# Side-chain variation at an antibody interface with an Omnitrophota RNA-binding protein

The starting design was an antibody Fv modelled against an RNA-binding protein from unclassified Candidatus Omnitrophota. No binding was measured; every structure and outcome described here was computed.

Target sequence: MLDGILRNLGGGKVSQAGILGAVWAKAIGEAGAKHAKPMDIREGVLIVHVDSSSWLHKLTMEKMKILAQIKNELGESQVKDIKLRIGER

Starting design: VH: EVQLVESGAEVKKPGSSVKVSCKASGGTFNSGQISWVRQAPGQGLEWMGRIVLLLQMARYAQKFQGRVTITADESTSTAYMELSSLRSEDTAVYYCARKIILPSGSAKEYWGQGTTVTVSS VL: QSALTQPASVSGSLGQSVTISCTGTSSDVGDLTYVSWYQQHPGKAPNLMIYDTNRASGVSNRFSGSKSGNTASLTISGLQAEDEADYYCSSDTSNDVLVFGGGTKLTVL

Residues were numbered sequentially along each chain, and those without a VH or VL label belong to the target. CDR-H2 rested against target I19, V23 and K26, while CDR-H3 followed the helix bearing K65, A68, K71 and N72. VL met the succeeding loop at E76 and S77. Each variant was built on and compared with the working design, the best obtained up to that point.

## 1. VH K99R

Introducing VH K99R kept predicted affinity about the same. Arginine reproduced the lysine's salt bridge to target E76, suggesting that either cation could serve. The starting design remained the working design.

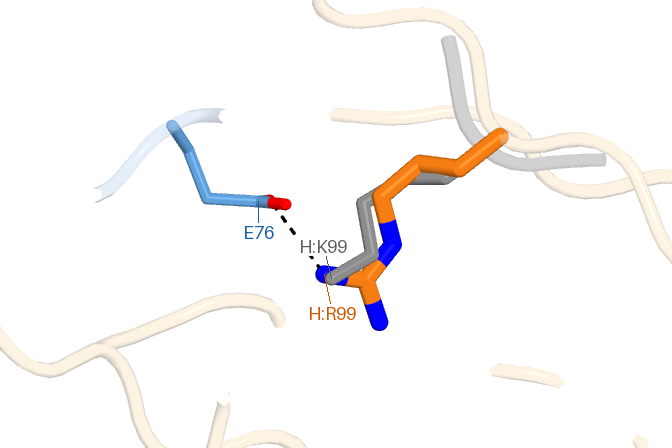
VH K99R beside target E76, with the old side chain gray, the new one orange and the target blue. Each close-up shows one of several predicted models, with close polar atoms joined by dashes; some don't hold up in repeat predictions, and the text doesn't count them.

## 2. VH L55V and I100F

VH L55V with I100F left the binder about equally potent in the prediction, and neither was kept. The shorter valine lost steady contact with target I19, while VH position 100 only grazed N72 with either side chain. A backbone hydrogen bond from VH A58 to target N8 also disappeared at no evident cost.

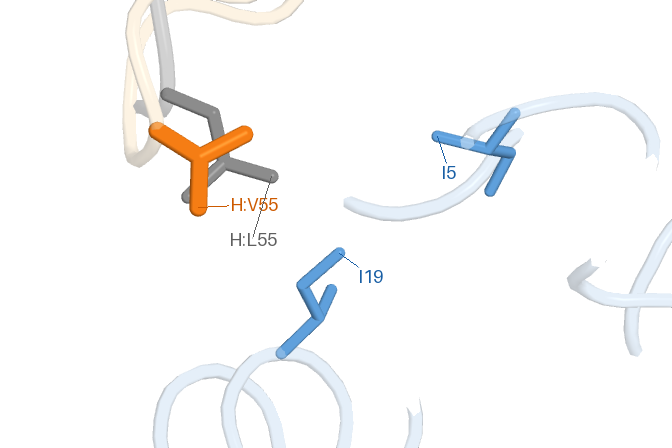
VH L55V with target I5 and I19.

## 3. VH R50S and I101E

The CDR substitutions VH R50S and I101E greatly weakened predicted binding and were discarded. VH R50 had only brushed target L74 and G75, whereas VH I101 had packed against A68, K71, N72 and E76. The variant could not be placed reliably. A carboxylate in that snug site beside E76 was a plausible cause, although the substitutions were not separated.

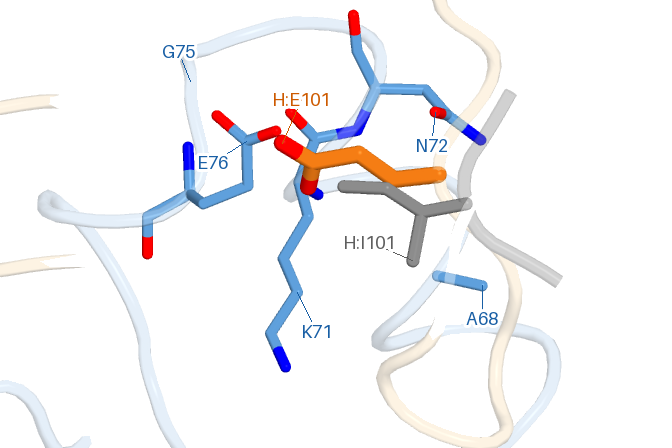
VH I101E, overlaid on the earlier pose, with target A68, K71, N72 and E76.

## 4. VH Q33E and K99D, VL D31Y

Introducing VH Q33E, VH K99D and VL D31Y sharply lowered predicted affinity, and the set was dropped. VH Q33 had hydrogen-bonded to the target N72 backbone, VH K99 had paired with E76, and VL D31 had scarcely reached K80. No dependable pose emerged, but the new acids may have turned attraction to E76 into repulsion.

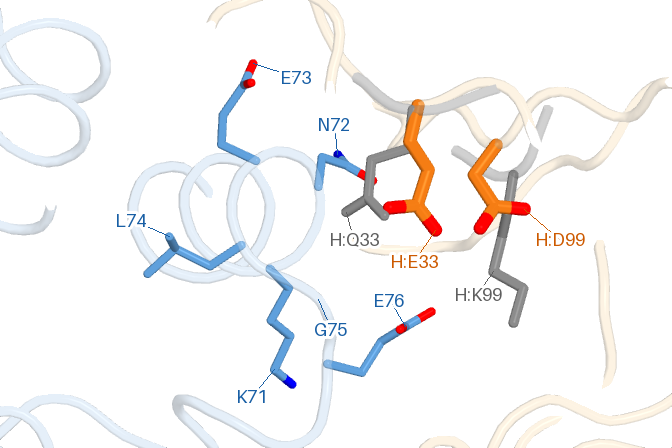
VH Q33E and K99D, overlaid on the earlier pose, with target N72, E73 and E76.

## 5. VH Q33W and I101W, VL T33L

VH Q33W, VH I101W and VL T33L were predicted to render the binder far less potent and were rejected. Both original VH residues had engaged target N72, while VL T33 had only skimmed K80. Two indole rings may have crowded the helix, though the variant's placement was too uncertain to show this.

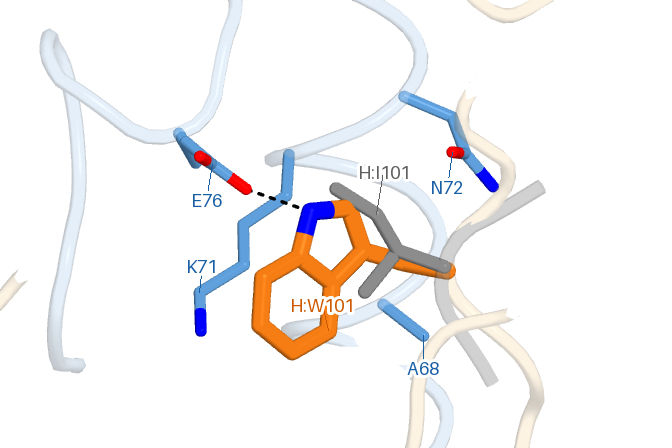
VH I101W with target A68, K71, N72 and E76.

## 6. VH L54K, VL Y51K

The lysine substitutions VH L54K and VL Y51K left modelled binding much as it was and were not retained. VH K54 still lay against target E73, but gave up packing on V23 and K26 and brought a like charge near the latter. In the framework, VL K51 replaced aromatic packing on E76 with a salt bridge, while VH K99 lost its own. One cation may simply have stood in for another.

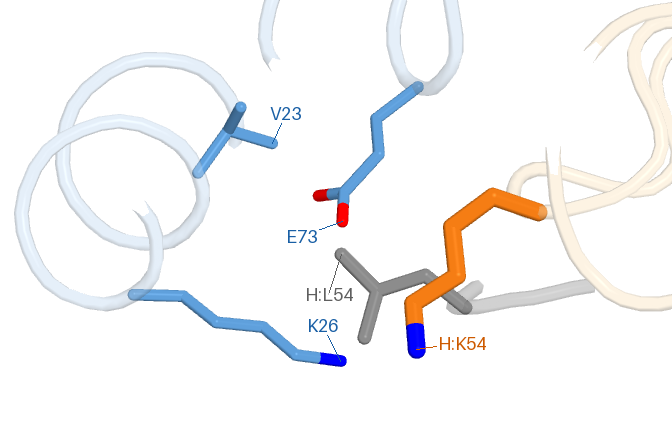
VH L54K with target V23, K26 and E73.

## 7. VL D92L

Introducing VL D92L greatly raised predicted affinity, and this variant became the working design. Aspartate had held a negative charge near target E76 without packing against it; leucine made that contact. E76 also gained hydrogen bonds from VH Q33 and, at its backbone, VL Y34, although CDR-H2 lost some packing. Closer contact with the loop probably helped, perhaps together with relief of repulsion.

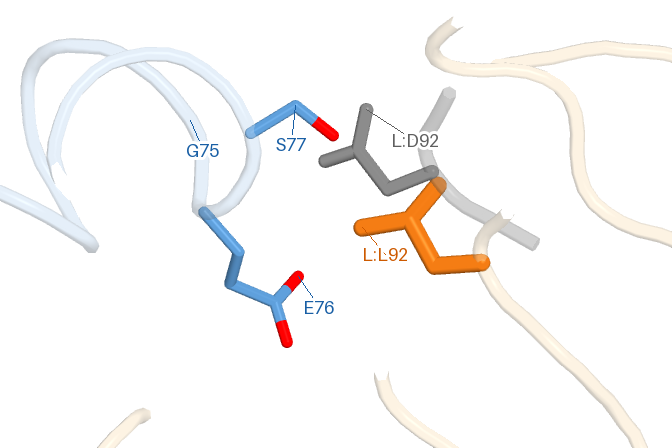
VL D92L with target G75, E76 and S77.

## 8. VH P103W and G105V, VL S94Q

VH P103W, VH G105V and VL S94Q made the binder far less potent in the prediction and were set aside. VH P103 had rested on target K65, VH G105 had grazed M64, and VL S94 had lacked a consistent partner. Added bulk may have distorted CDR-H3 or obstructed the helix, but no trustworthy pose was available to check this.

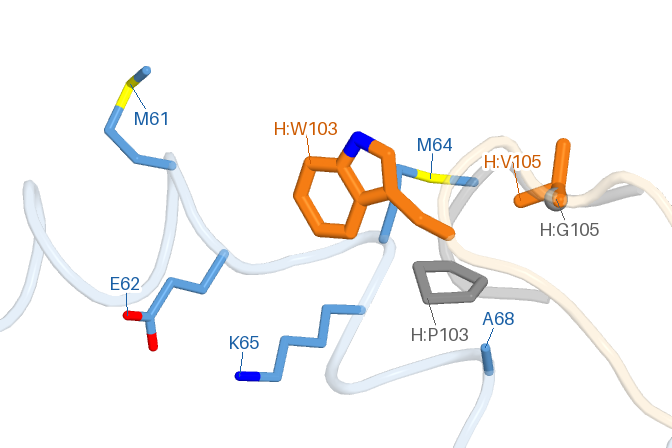
VH P103W and G105V, overlaid on the earlier pose, with target M64, K65 and A68.

## 9. VH V52R and P103E

The charged pair VH V52R and P103E strengthened predicted binding, and both entered the working design. Valine had hardly reached target E73 and L74, whereas the longer arginine packed against L74. Glutamate lay against K65 as proline had, without forming a salt bridge. VH L54 and L55 gained packing on K26 and V23, respectively, while hydrogen bonds from VH G32 and Q33 were lost. Neither substitution could be credited alone from this comparison.

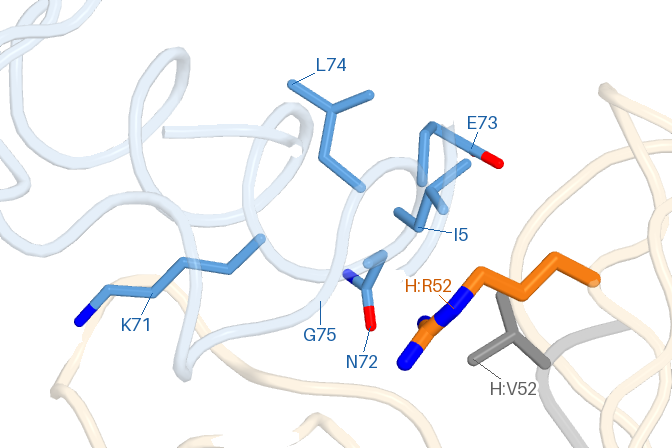
VH V52R with target N72, E73 and L74.

## 10. VH E103P

Introducing the reversion VH E103P kept predicted affinity level, so glutamate stayed. Proline contacted target A68 as well as K65, and elsewhere VH R52 lost its packing on L74 as hydrogen bonds formed to the N8 backbone. The preceding gain therefore seemed to owe more to VH V52R, though not necessarily through L74.

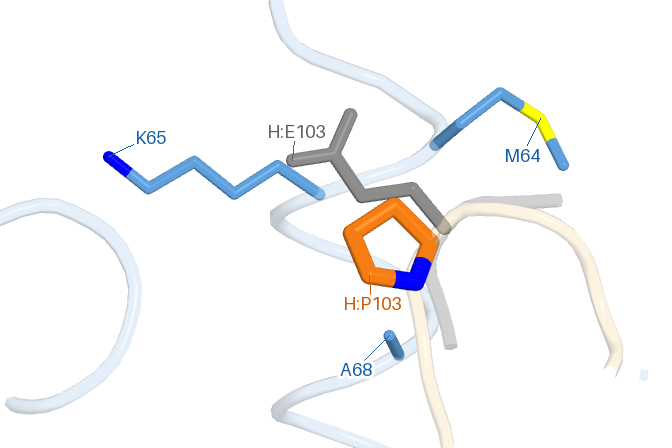
VH E103P with target M64, K65 and A68.

## 11. VH E103Q

VH E103Q was predicted to leave the binder about equally potent and was not adopted. The neutral amide retained contact with target K65 and added M64, again suggesting that a negative charge was unnecessary here.

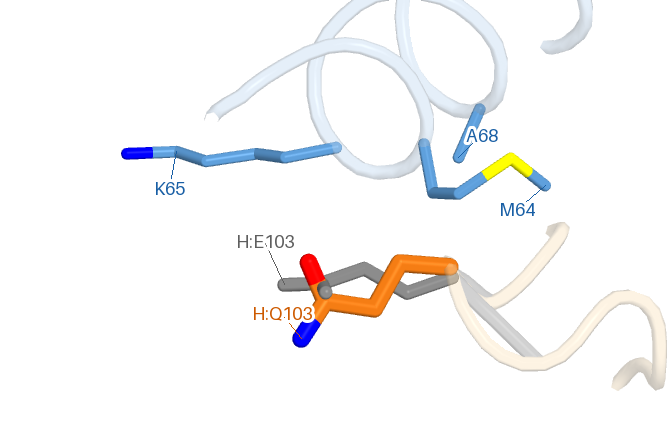
VH E103Q with target M64, K65 and A68.

## 12. VH E103P, VL V97L

The CDR3 pair VH E103P and VL V97L left computed binding essentially unchanged, and the working design stood. Proline preserved the packing on target K65, and neither aliphatic residue at VL position 97 held a steady target contact. New hydrogen bonds from VH S31 and R50 accompanied lost contacts at L74 and S77.

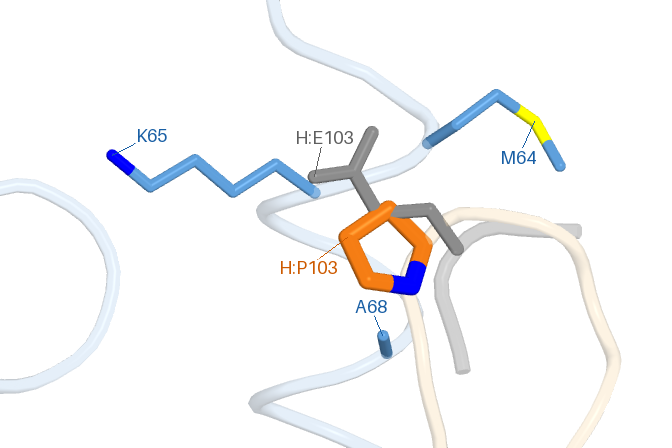
VH E103P beside target M64, K65 and A68.

## 13. VH E109A, VL L92E and T93N

Introducing VH E109A, VL L92E and VL T93N raised predicted affinity, and all were carried forward. VL E92 kept leucine's packing on target E76, hydrogen-bonded to that residue's backbone, and bonded through its own backbone to S77. VL N93 touched the loop only lightly, as threonine had, and VH position 109 had no steady contact before or after.

The backbones of VL L32 and S94 gained hydrogen bonds to target S77 and Q78, respectively, while some VH contacts lapsed. This network may have outweighed the restored like charge near E76, with glutamate reaching where the original aspartate could not. Its individual contribution was not isolated.

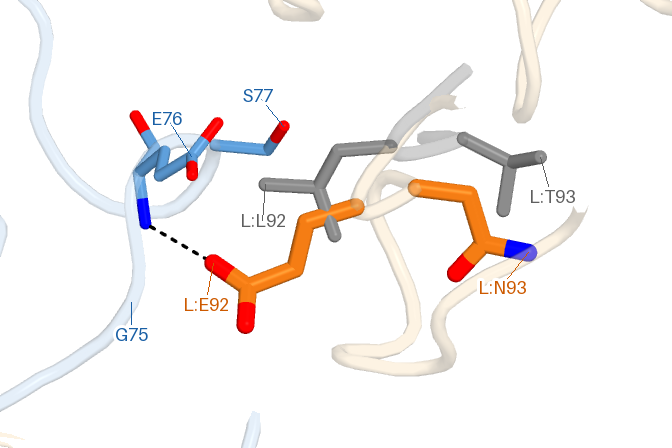
VL L92E and T93N with target G75, E76 and S77.

## 14. VH K99F

VH K99F rendered the binder less potent in the model, and lysine was retained. The salt bridge to target E76 gave way to glancing contacts with N72 and E76, and several VL hydrogen bonds were lost. Together with the tolerance of arginine, this pointed to a preference for positive charge.

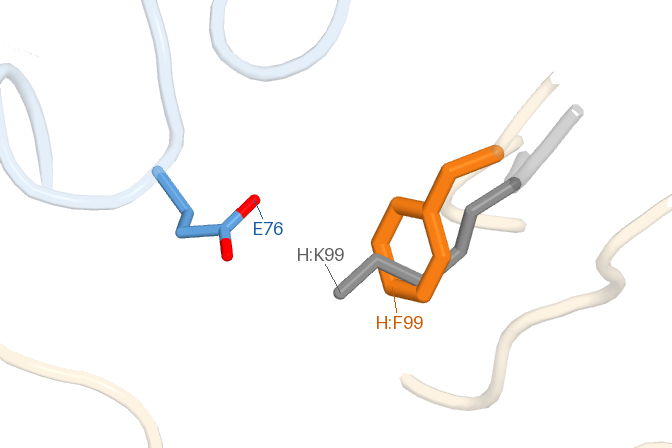
VH K99F with target E76.

## 15. VH I101V

The conservative substitution VH I101V left predicted binding about as it was and was not kept. Valine traded packing on target K71 and N72 for A68, while preserving the E76 contact and the backbone hydrogen bond to N72. A smaller β-branched residue apparently sufficed.

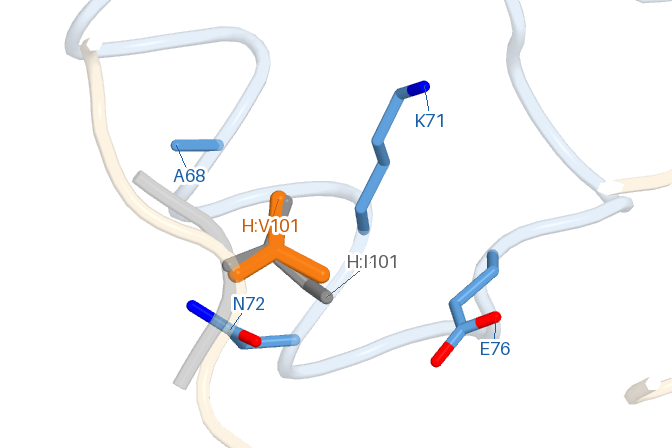
VH I101V with target A68, K71, N72 and E76.

## 16. VH L55V and I101L, VL D96Y

Introducing VH L55V, VH I101L and VL D96Y lowered predicted affinity, and none was adopted. VH V55 still met target I19, VH L101 kept isoleucine's contacts, and VL Y96 packed against D3, S77 and Q78 where aspartate had merely brushed the loop. These local contacts did not explain the decline. Loss of the backbone hydrogen bonds from VL L32 and S94 to S77 and Q78 may have contributed.

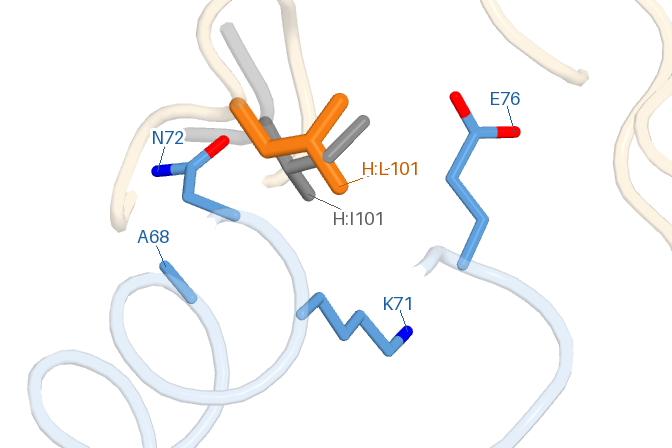
VH I101L with target A68, K71, N72 and E76.

## 17. VH S31R

VH S31R left the binder's expected potency about equal and was not retained. Serine had grazed target K26 and E73; arginine lay against E73 but formed no salt bridge.

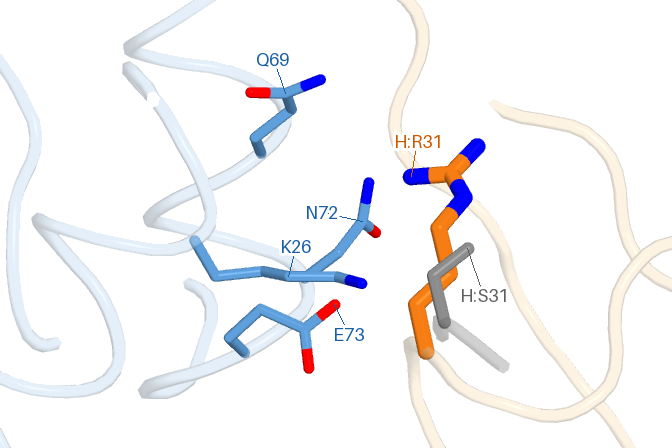
VH S31R with target K26, Q69, N72 and E73.

## The resulting design and the target's preferences

Variant 13 was the best overall and was predicted to bind far better than the starting design. It differed from the start by VH V52R, P103E and E109A, and VL D92E and T93N.

Final design: VH: EVQLVESGAEVKKPGSSVKVSCKASGGTFNSGQISWVRQAPGQGLEWMGRIRLLLQMARYAQKFQGRVTITADESTSTAYMELSSLRSEDTAVYYCARKIILESGSAKAYWGQGTTVTVSS VL: QSALTQPASVSGSLGQSVTISCTGTSSDVGDLTYVSWYQQHPGKAPNLMIYDTNRASGVSNRFSGSKSGNTASLTISGLQAEDEADYYCSSENSNDVLVFGGGTKLTVL

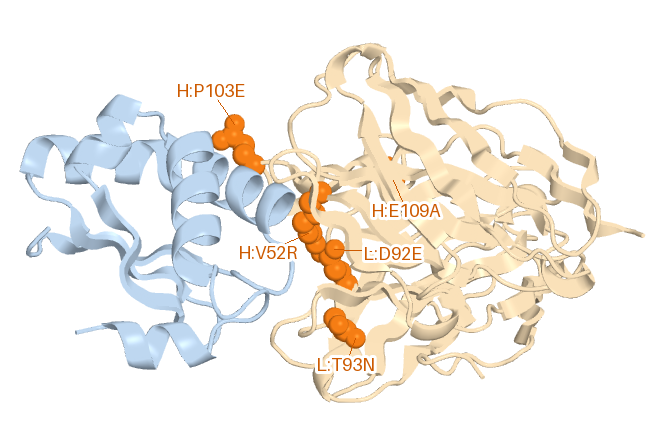
The final complex, with the target pale blue, the binder pale orange and side chains differing from the start as orange spheres.

The predictions favored an interface organized around target E76 and the helix preceding it. They preferred lysine or arginine at VH 99 to pair with E76, and a compact aliphatic residue, isoleucine or valine, at VH 101. VL 92 fared best with a side chain that packed against E76: leucine, or glutamate in the company of VL N93 and VH A109. VL Y34 and Y51 also enclosed E76, and backbone hydrogen bonds extended the contact to S77 and Q78.

In CDR-H2, arginine appeared useful at VH 52, while nonpolar VH L54, L55 and M57 covered target I19 and V23. VH 103 accepted proline, glutamate or glutamine. The predictions disfavored aspartate at VL 92 and phenylalanine at VH 99. On the evidence of combined substitutions only, they also argued against acids at VH 33, 99 and 101, and against added bulk at VH 33, 101, 103 and 105.